Student: The target is the C-terminal cupin domain of a type II phosphomannose isomerase from a Candidatus Woesearchaeota archaeon: MKNQDFYSEKRPWGGYTLFADNEQCSVKILEVSGQLSLQSHNYREESWYVVSGKVEVLLGPVFADLDEIKKNLETVELNVGENIFIPVKHIHTMKNLGEKSALILEVSKGEYKEDDIIRYEDIYGRVK

The starting binder is a nanobody: EVQLVESGGGQVETGGSLRLSCQASGSISDMYLMAWFRQRPGKEREFVATIFRKRGLTTYGSSVKGRFTISRDNAKSTVYLQMNSLKPEDTAVYYCYALKKGSGSWGQGTQVTVSS

The predicted pose of the binder on its target:
């Protein structure tokens, strides 16, 4: 099944290839060289499985204040073969910890609605 | 691997209360979060409540906020869901979830039935 014409998209943090997108779920491989936006989903849940590399996942409760969100994030390091389930309405992001990009299998379930994703911080708009 | 066993489910009348327990096979003090989910008849699994390791912060699904309280007892390796003011729409199988370093674990579920 190599060299199929799957949809791919480049992003500042890396990119992804979409393998399935239907009413039951979406399935992507993320190539993570940087860090995803700090976000939550109102209707979708996600599972992330480390195919290769090493990542840091930040996970925590939703607050209105960004400083409060950041104070209360748990830090979870994931190595090859490890996974994390991210419920709806939970703050999350992922950052590459390795020298090479990490490959992450993402399975996402739930409704694709206009107000599903909320972005709290874009890593490429951050002054640090 | 952490094993999670839910208990405390059963039948209760509308307006009643019930406390669910989730016993872990090992220490829960190092888990990043523990949570309750439920699956109502004919519906997808939905989020109910989470308790985080950091400061013991909690968050709740909108349909249960104000009625349900999640808590934990590290000495007993147990997380609880206190359910008050129960409604027929709270009828569901309730699942415990725990996130430990590098992995998550699910319990088998316990049935809650709220009669009108």
């Amino acid at each position: 099944m190599k060299n199929q014409d799957f949809y791919s998209e480049k992003r500042p943090w890396g990119g992804y290839t979409l393998f399935a997108d239907n009413e039951q779920c979406s399935v992507k491989i993320l190539e993570v060289s940087g860090q995803l936006s700090l976000q939550s989903h109102n209707y979708r849940e996600e599972s992330w499985y480390v195919v290769s590399g090493k990542v840091e996942v930040l996970l925590g409760p939703v607050f209105a204040d960004l400083d409060e969100i950041k104070k209360n994030l748990e830090t979870v390091e994931l190595n090859v073969g490890e996974n994390i389930f991210i419920p709806v309405k939970h703050i999350h992001t992922m950052k590459n910890l390795g020298e090479k990009s990490a490959l992450i299998l993402e399975v996402s379930k739930g409704e694709y609605k206009e107000d599903d994703i909320i972005r709290y911080e874009d890593i490429y708009g951050r002054v640090k | 691997e952490v094993q999670l066993v839910e208990s405390g489910g059963g039948q209760v009348e509308t307006g009643g209360s019930l406390r669910l327990s989730c016993q872990a096979s090992g220490s829960i003090s190092d888990m990043y979060l523990m949570a309750w989910f439920r699956q109502r008849p004919g519906k997808e699994r939905e989020f109910v409540a989470t308790i985080f390791r950091k400061r013991g912060l909690t968050t709740y699904g909108s349909s249960v906020k104000g009625r349900f309280t999640i808590s934990r007892d590290n000495a007993k390796s147990t997380v609880y869901l206190q359910m008050n003011s129960l409604k027929p729409e709270d009828t569901a199988v309730y699942y415990c979830y725990a996130l430990k370093k590098g992995s998550g674990s699910w319990g088998q579920g316990t049935q809650v039935t709220v009669s009108s």

How does it sit on the target?

Tutor: It has no reliably predicted position. All structures and outcomes here are computed, with no experimental check. Residues are numbered sequentially along each chain, without an antibody numbering scheme.

Student: The first candidate has L99N in the binder's CDR3, where the leucine has no dependable contacts. What's the likely effect?

Tutor: Likely no real change in binding. N99 only grazes the target's N83, I84 and F85, probably too lightly to anchor the binder. L99 stays.

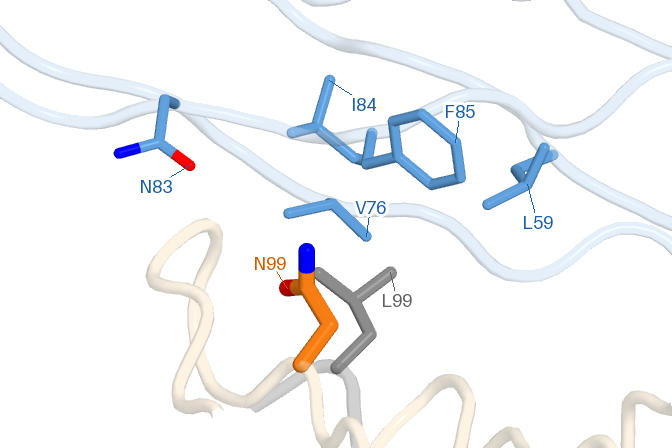
L99N near target N83, I84 and F85, with the old side chain gray, the new one orange and target residues blue. Throughout, dashed lines are the polar contacts of just the one model drawn; the description keeps to bonds found in a majority of the models.

Student: G102, also in CDR3, has no known partner either. Gain, loss or no change from G102D?

Tutor: No change is predicted. The aspartate lands near the target's E82, and two negative charges offer each other little. The starting design remains the reference.

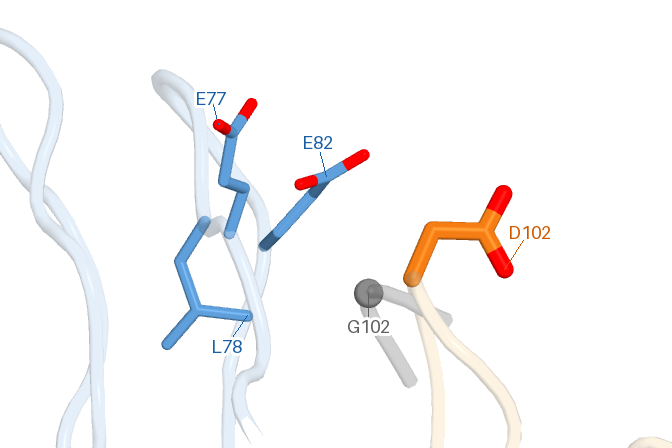
G102D with target E77, L78 and E82.

Student: Do F52M and R53P, at two CDR2 residues with no settled contacts, leave the binder's affinity intact?

Tutor: No, predicted affinity drops, and both are discarded. Proline restricts the backbone and removes a hydrogen-bond donor, but this candidate also lacks a reliable placement, so contacts can't explain the loss or assign it to either change.

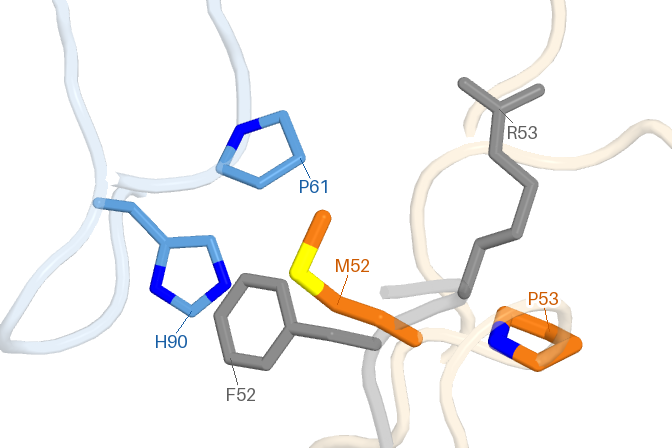
F52M and R53P near target P61 and H90, with the old binder laid onto the new pose.

Student: How would Y32N, replacing a CDR1 tyrosine with no established partner, change engagement with the target?

Tutor: It strengthens predicted engagement, making this the best design so far. N32 hydrogen-bonds to the target's E74 and rests against V76. A compact amide may suit this partly polar strand better than a bulky ring.

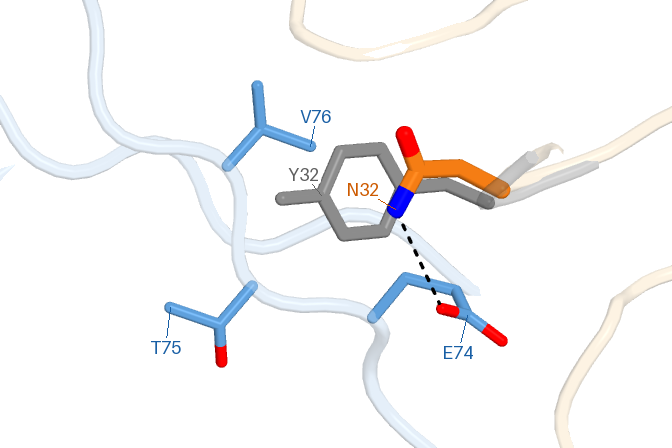
Y32N with target E74, T75 and V76.

Student: In that design's CDR3, Y97 lies against the target's F85, while G102 brushes its V76, L78 and N83. If we introduced Y97H and G102A, should we expect improvement?

Tutor: Yes, improvement is expected, and both carry forward. H97 has no lasting target contact, while A102 packs against the target's E82. Alanine may steady the loop and add contact without aspartate's charge, though neither change can be credited alone.

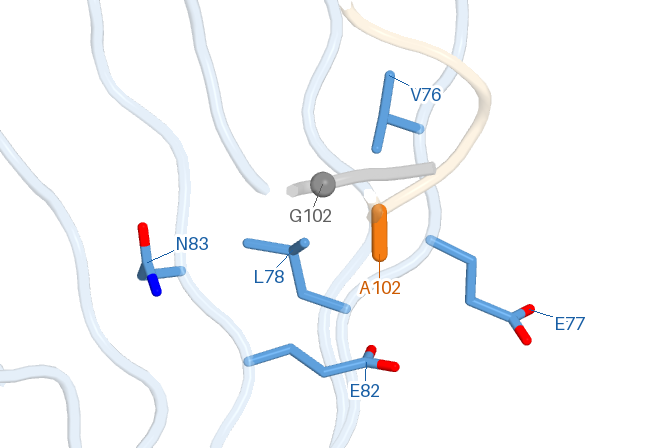
G102A with target V76, E77, L78, E82 and N83.

Student: The binder's L57, in CDR2, touches the target's P61, F63 and N72. How does L57W alter recognition?

Tutor: Predicted recognition is essentially unchanged, so L57 stays. Tryptophan keeps those partners and adds a hydrogen bond to N72. Extra bulk and bonding here apparently bring no net benefit.

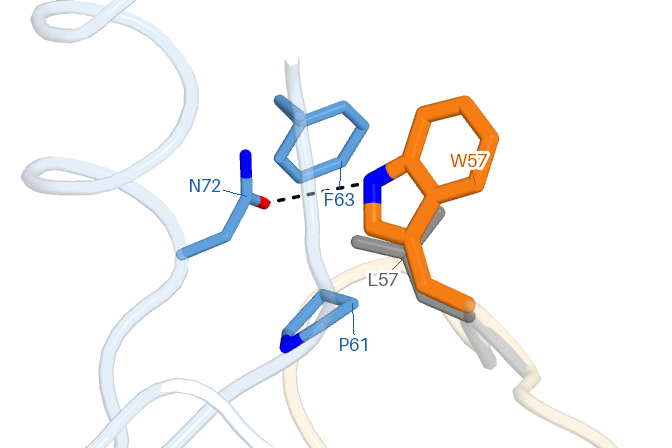
L57W with target P61, F63 and N72.

Student: The binder's L33, in CDR1, packs against the target's L59, and its F52 against the target's G60, P61 and H90. What's the likely effect of L33Q with F52L?

Tutor: Likely a loss in binding, so neither is kept. The binder shifts: Q33 meets the target's F85 and hydrogen-bonds to its backbone, while L52 moves to the target's L59 and E74. Despite some fresh contacts, binder N32 loses its bond to E74, and binder F37 leaves the target's P87. The original hydrophobic pair may hold the binder in register, but their roles can't be separated here.

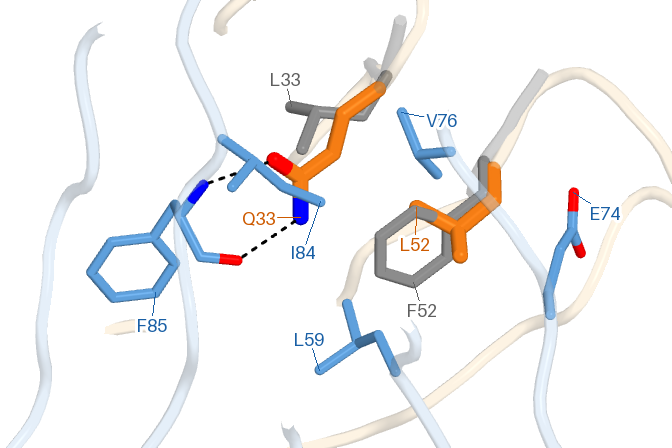
F52L and L33Q with target L59, E74, V76, I84 and F85, the old binder laid onto the new pose.

Student: Back to L57, against the target's P61, F63 and N72. Gain, loss or no change from L57I?

Tutor: No change in predicted binding, and it isn't adopted. Isoleucine touches the same residues, and binder R55 now reaches N72. The patch seems indifferent to where the side chain branches.

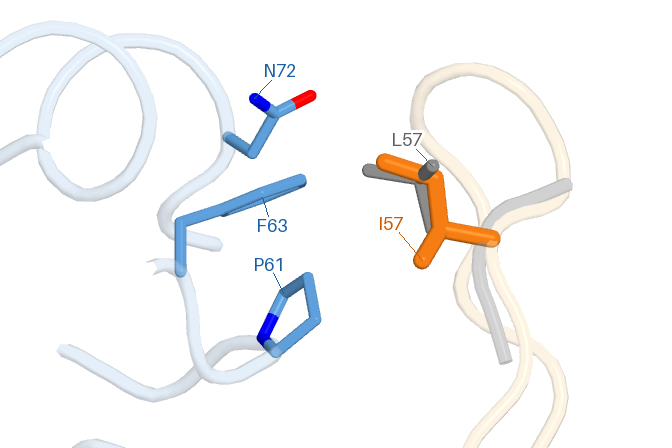
L57I with target P61, F63 and N72.

Student: Binder R53 packs against the target's E74, forms a salt bridge with it and bonds to it through the backbone. Does R53K, together with L57M at that same leucine, leave affinity intact?

Tutor: Yes, predicted affinity is about intact, and the best design so far stands. K53 retains only the backbone hydrogen bond, and M57 keeps the target's P61 and F63 but not N72. The salt bridge may be dispensable, unless the changes offset each other.

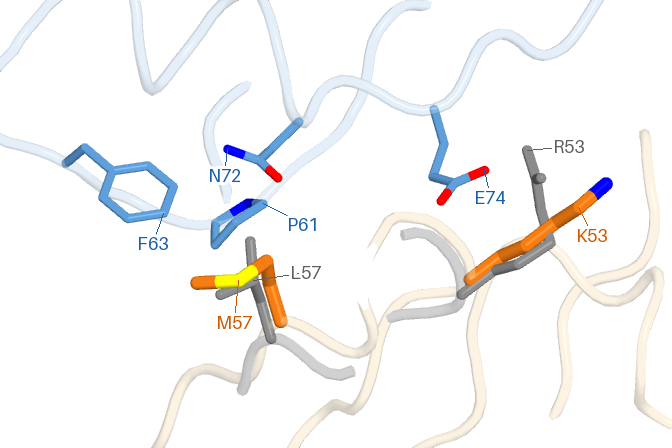
L57M and R53K with target P61, F63, N72 and E74.

Student: T50, in CDR2, hydrogen-bonds to the target's H90. How would T50S change engagement?

Tutor: It weakens predicted engagement, so T50 stays. Serine keeps the bond, and binder F52 and T59 even gain packing, so the contacts don't explain this. Threonine's methyl group may help hold the local shape.

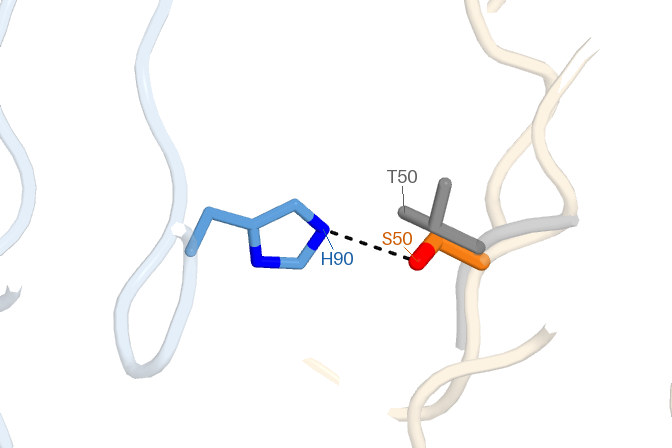
T50S with target H90.

Student: G104, in CDR3, has no persistent contact with the target. If we introduced G104Q, should we expect the binder to improve?

Tutor: Yes, a large improvement is expected, and this becomes the best design so far. Q104 hydrogen-bonds to the backbone of the target's N83 and F85, also bonds to N83's side chain, and packs against I84. Glutamine's amide both donates and accepts hydrogen bonds, which probably lets it fasten onto this strand. Elsewhere, binder S62 gains a hydrogen bond to the target's K89.

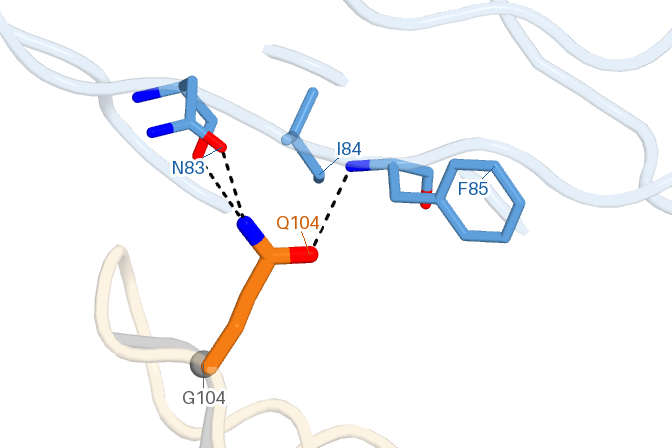
G104Q with target N83, I84 and F85.

Student: L57 still rests on the target's P61, F63 and N72. How does L57G alter recognition?

Tutor: Predicted recognition improves, and the glycine carries forward. G57 only skims P61, but its neighbours adjust. Binder F52 gains the target's L59, R55 gains N72 and T59 gains H90, although T50 loses its packing on H90. Since the other large side chains tried here make little difference, removing bulk or freeing the backbone may let CDR2 settle more closely.

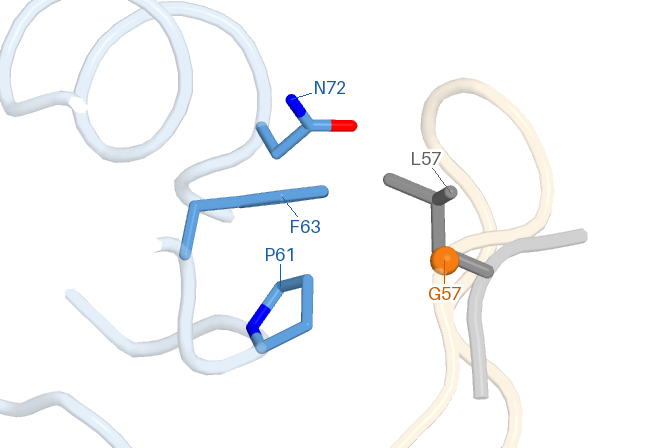
L57G with target P61, F63 and N72.

Student: Binder F52 now covers the target's L59, G60, P61 and H90. What's the likely effect of F52I?

Tutor: Likely a large loss in binding, so F52 stays. Isoleucine keeps only P61 of those partners and touches the target's N72 and E74 instead. Binder K54 loses N72 and S62 loses its bond to K89, though T50 regains packing on H90. A broad, flat ring probably spans this surface as a branched chain cannot. That fits the declines in the paired candidates with methionine or leucine here.

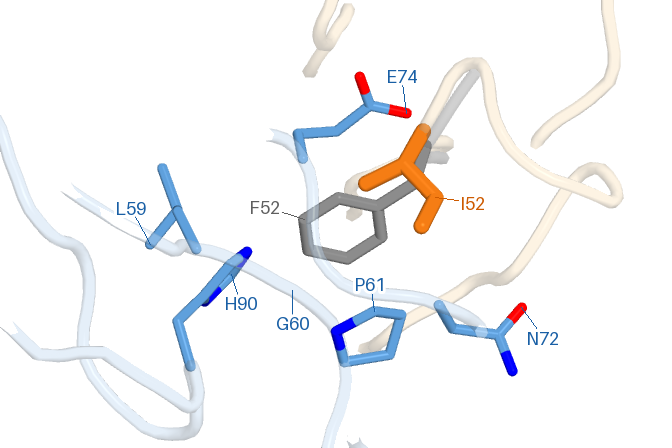
F52I with target L59, G60, P61, N72, E74 and H90.

Student: Binder A102 sits against the target's E82. Gain, loss or no change from A102I?

Tutor: A predicted loss, so alanine remains. I102 still touches E82, and binder T50 picks up packing on H90, so the contacts give no clear cause. A larger hydrophobic group may be poorly suited to sitting beside a carboxylate.

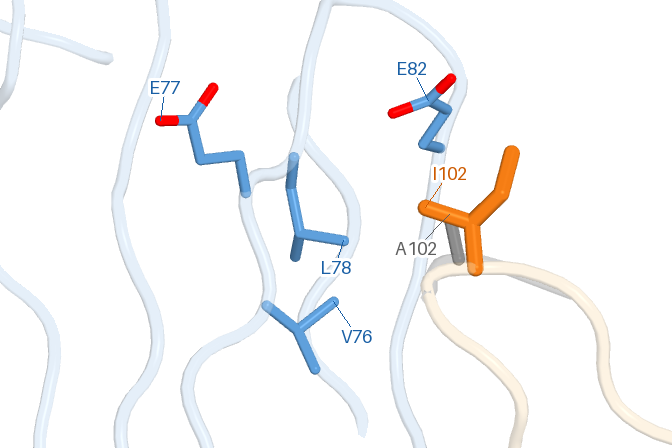
A102I with target V76, E77, L78 and E82.

Student: Binder T59, in CDR2, hydrogen-bonds to the backbone of the target's K89 and packs against H90. Does T59D leave affinity intact?

Tutor: No, predicted affinity drops, and T59 is retained. Aspartate turns to the target's P61 and bonds to the backbone of its V62. That new attachment apparently fails to replace the hold on K89 and H90.

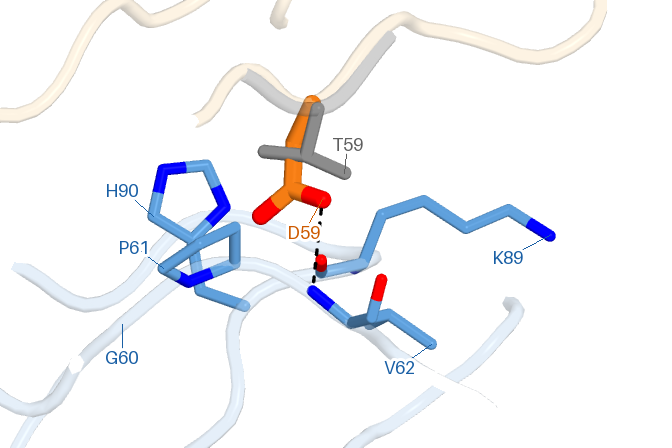
T59D with target G60, P61, V62, K89 and H90.

Student: Which design comes out best overall?

Tutor: The one carrying Y32N, L57G, Y97H, G102A and G104Q. It is predicted to bind far better than the start, with a confidently modelled interface. Its sequence is: EVQLVESGGGQVETGGSLRLSCQASGSISDMNLMAWFRQRPGKEREFVATIFRKRGGTTYGSSVKGRFTISRDNAKSTVYLQMNSLKPEDTAVYYCHALKKASQSWGQGTQVTVSS

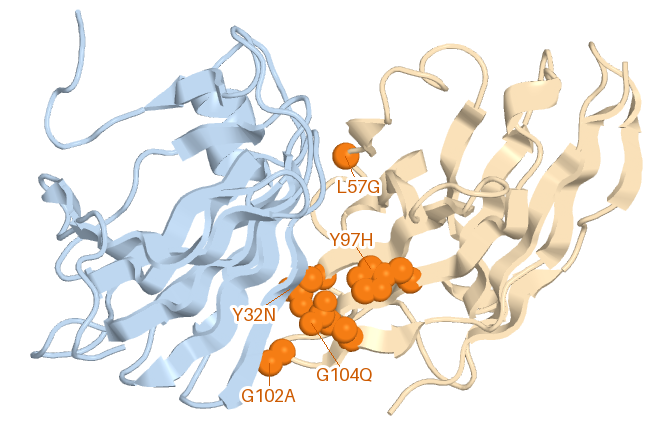
The whole final complex, with the target pale blue, the binder pale orange and side chains that differ from the start as orange spheres.

Student: So what does this target want from a binder?

Tutor: The predictions favor an aromatic ring at binder position 52, across the target's L59, G60, P61 and H90, and glutamine at 104, bonding to the backbone of the target's N83 and F85. They favor asparagine at 32 facing the target's E74, which binder R53 and K54 also engage, and threonines at 50 and 59 against its K89–H90 loop. Glycine suits position 57, and alanine appears to suit 102, though it arrives together with H97.

The framework contributes too: binder F37 and F47 cover the target's surface around P87, S62 bonds to K89, and E44 forms a salt bridge with K109. No candidate varies those residues, so their importance is untested.

The predictions argue against replacing the ring at 52 with an aliphatic chain, trimming T50 to serine, or placing aspartate at 59 or isoleucine at 102. Aspartate at 102 and exchanging one large side chain for another at 57 bring no expected gain.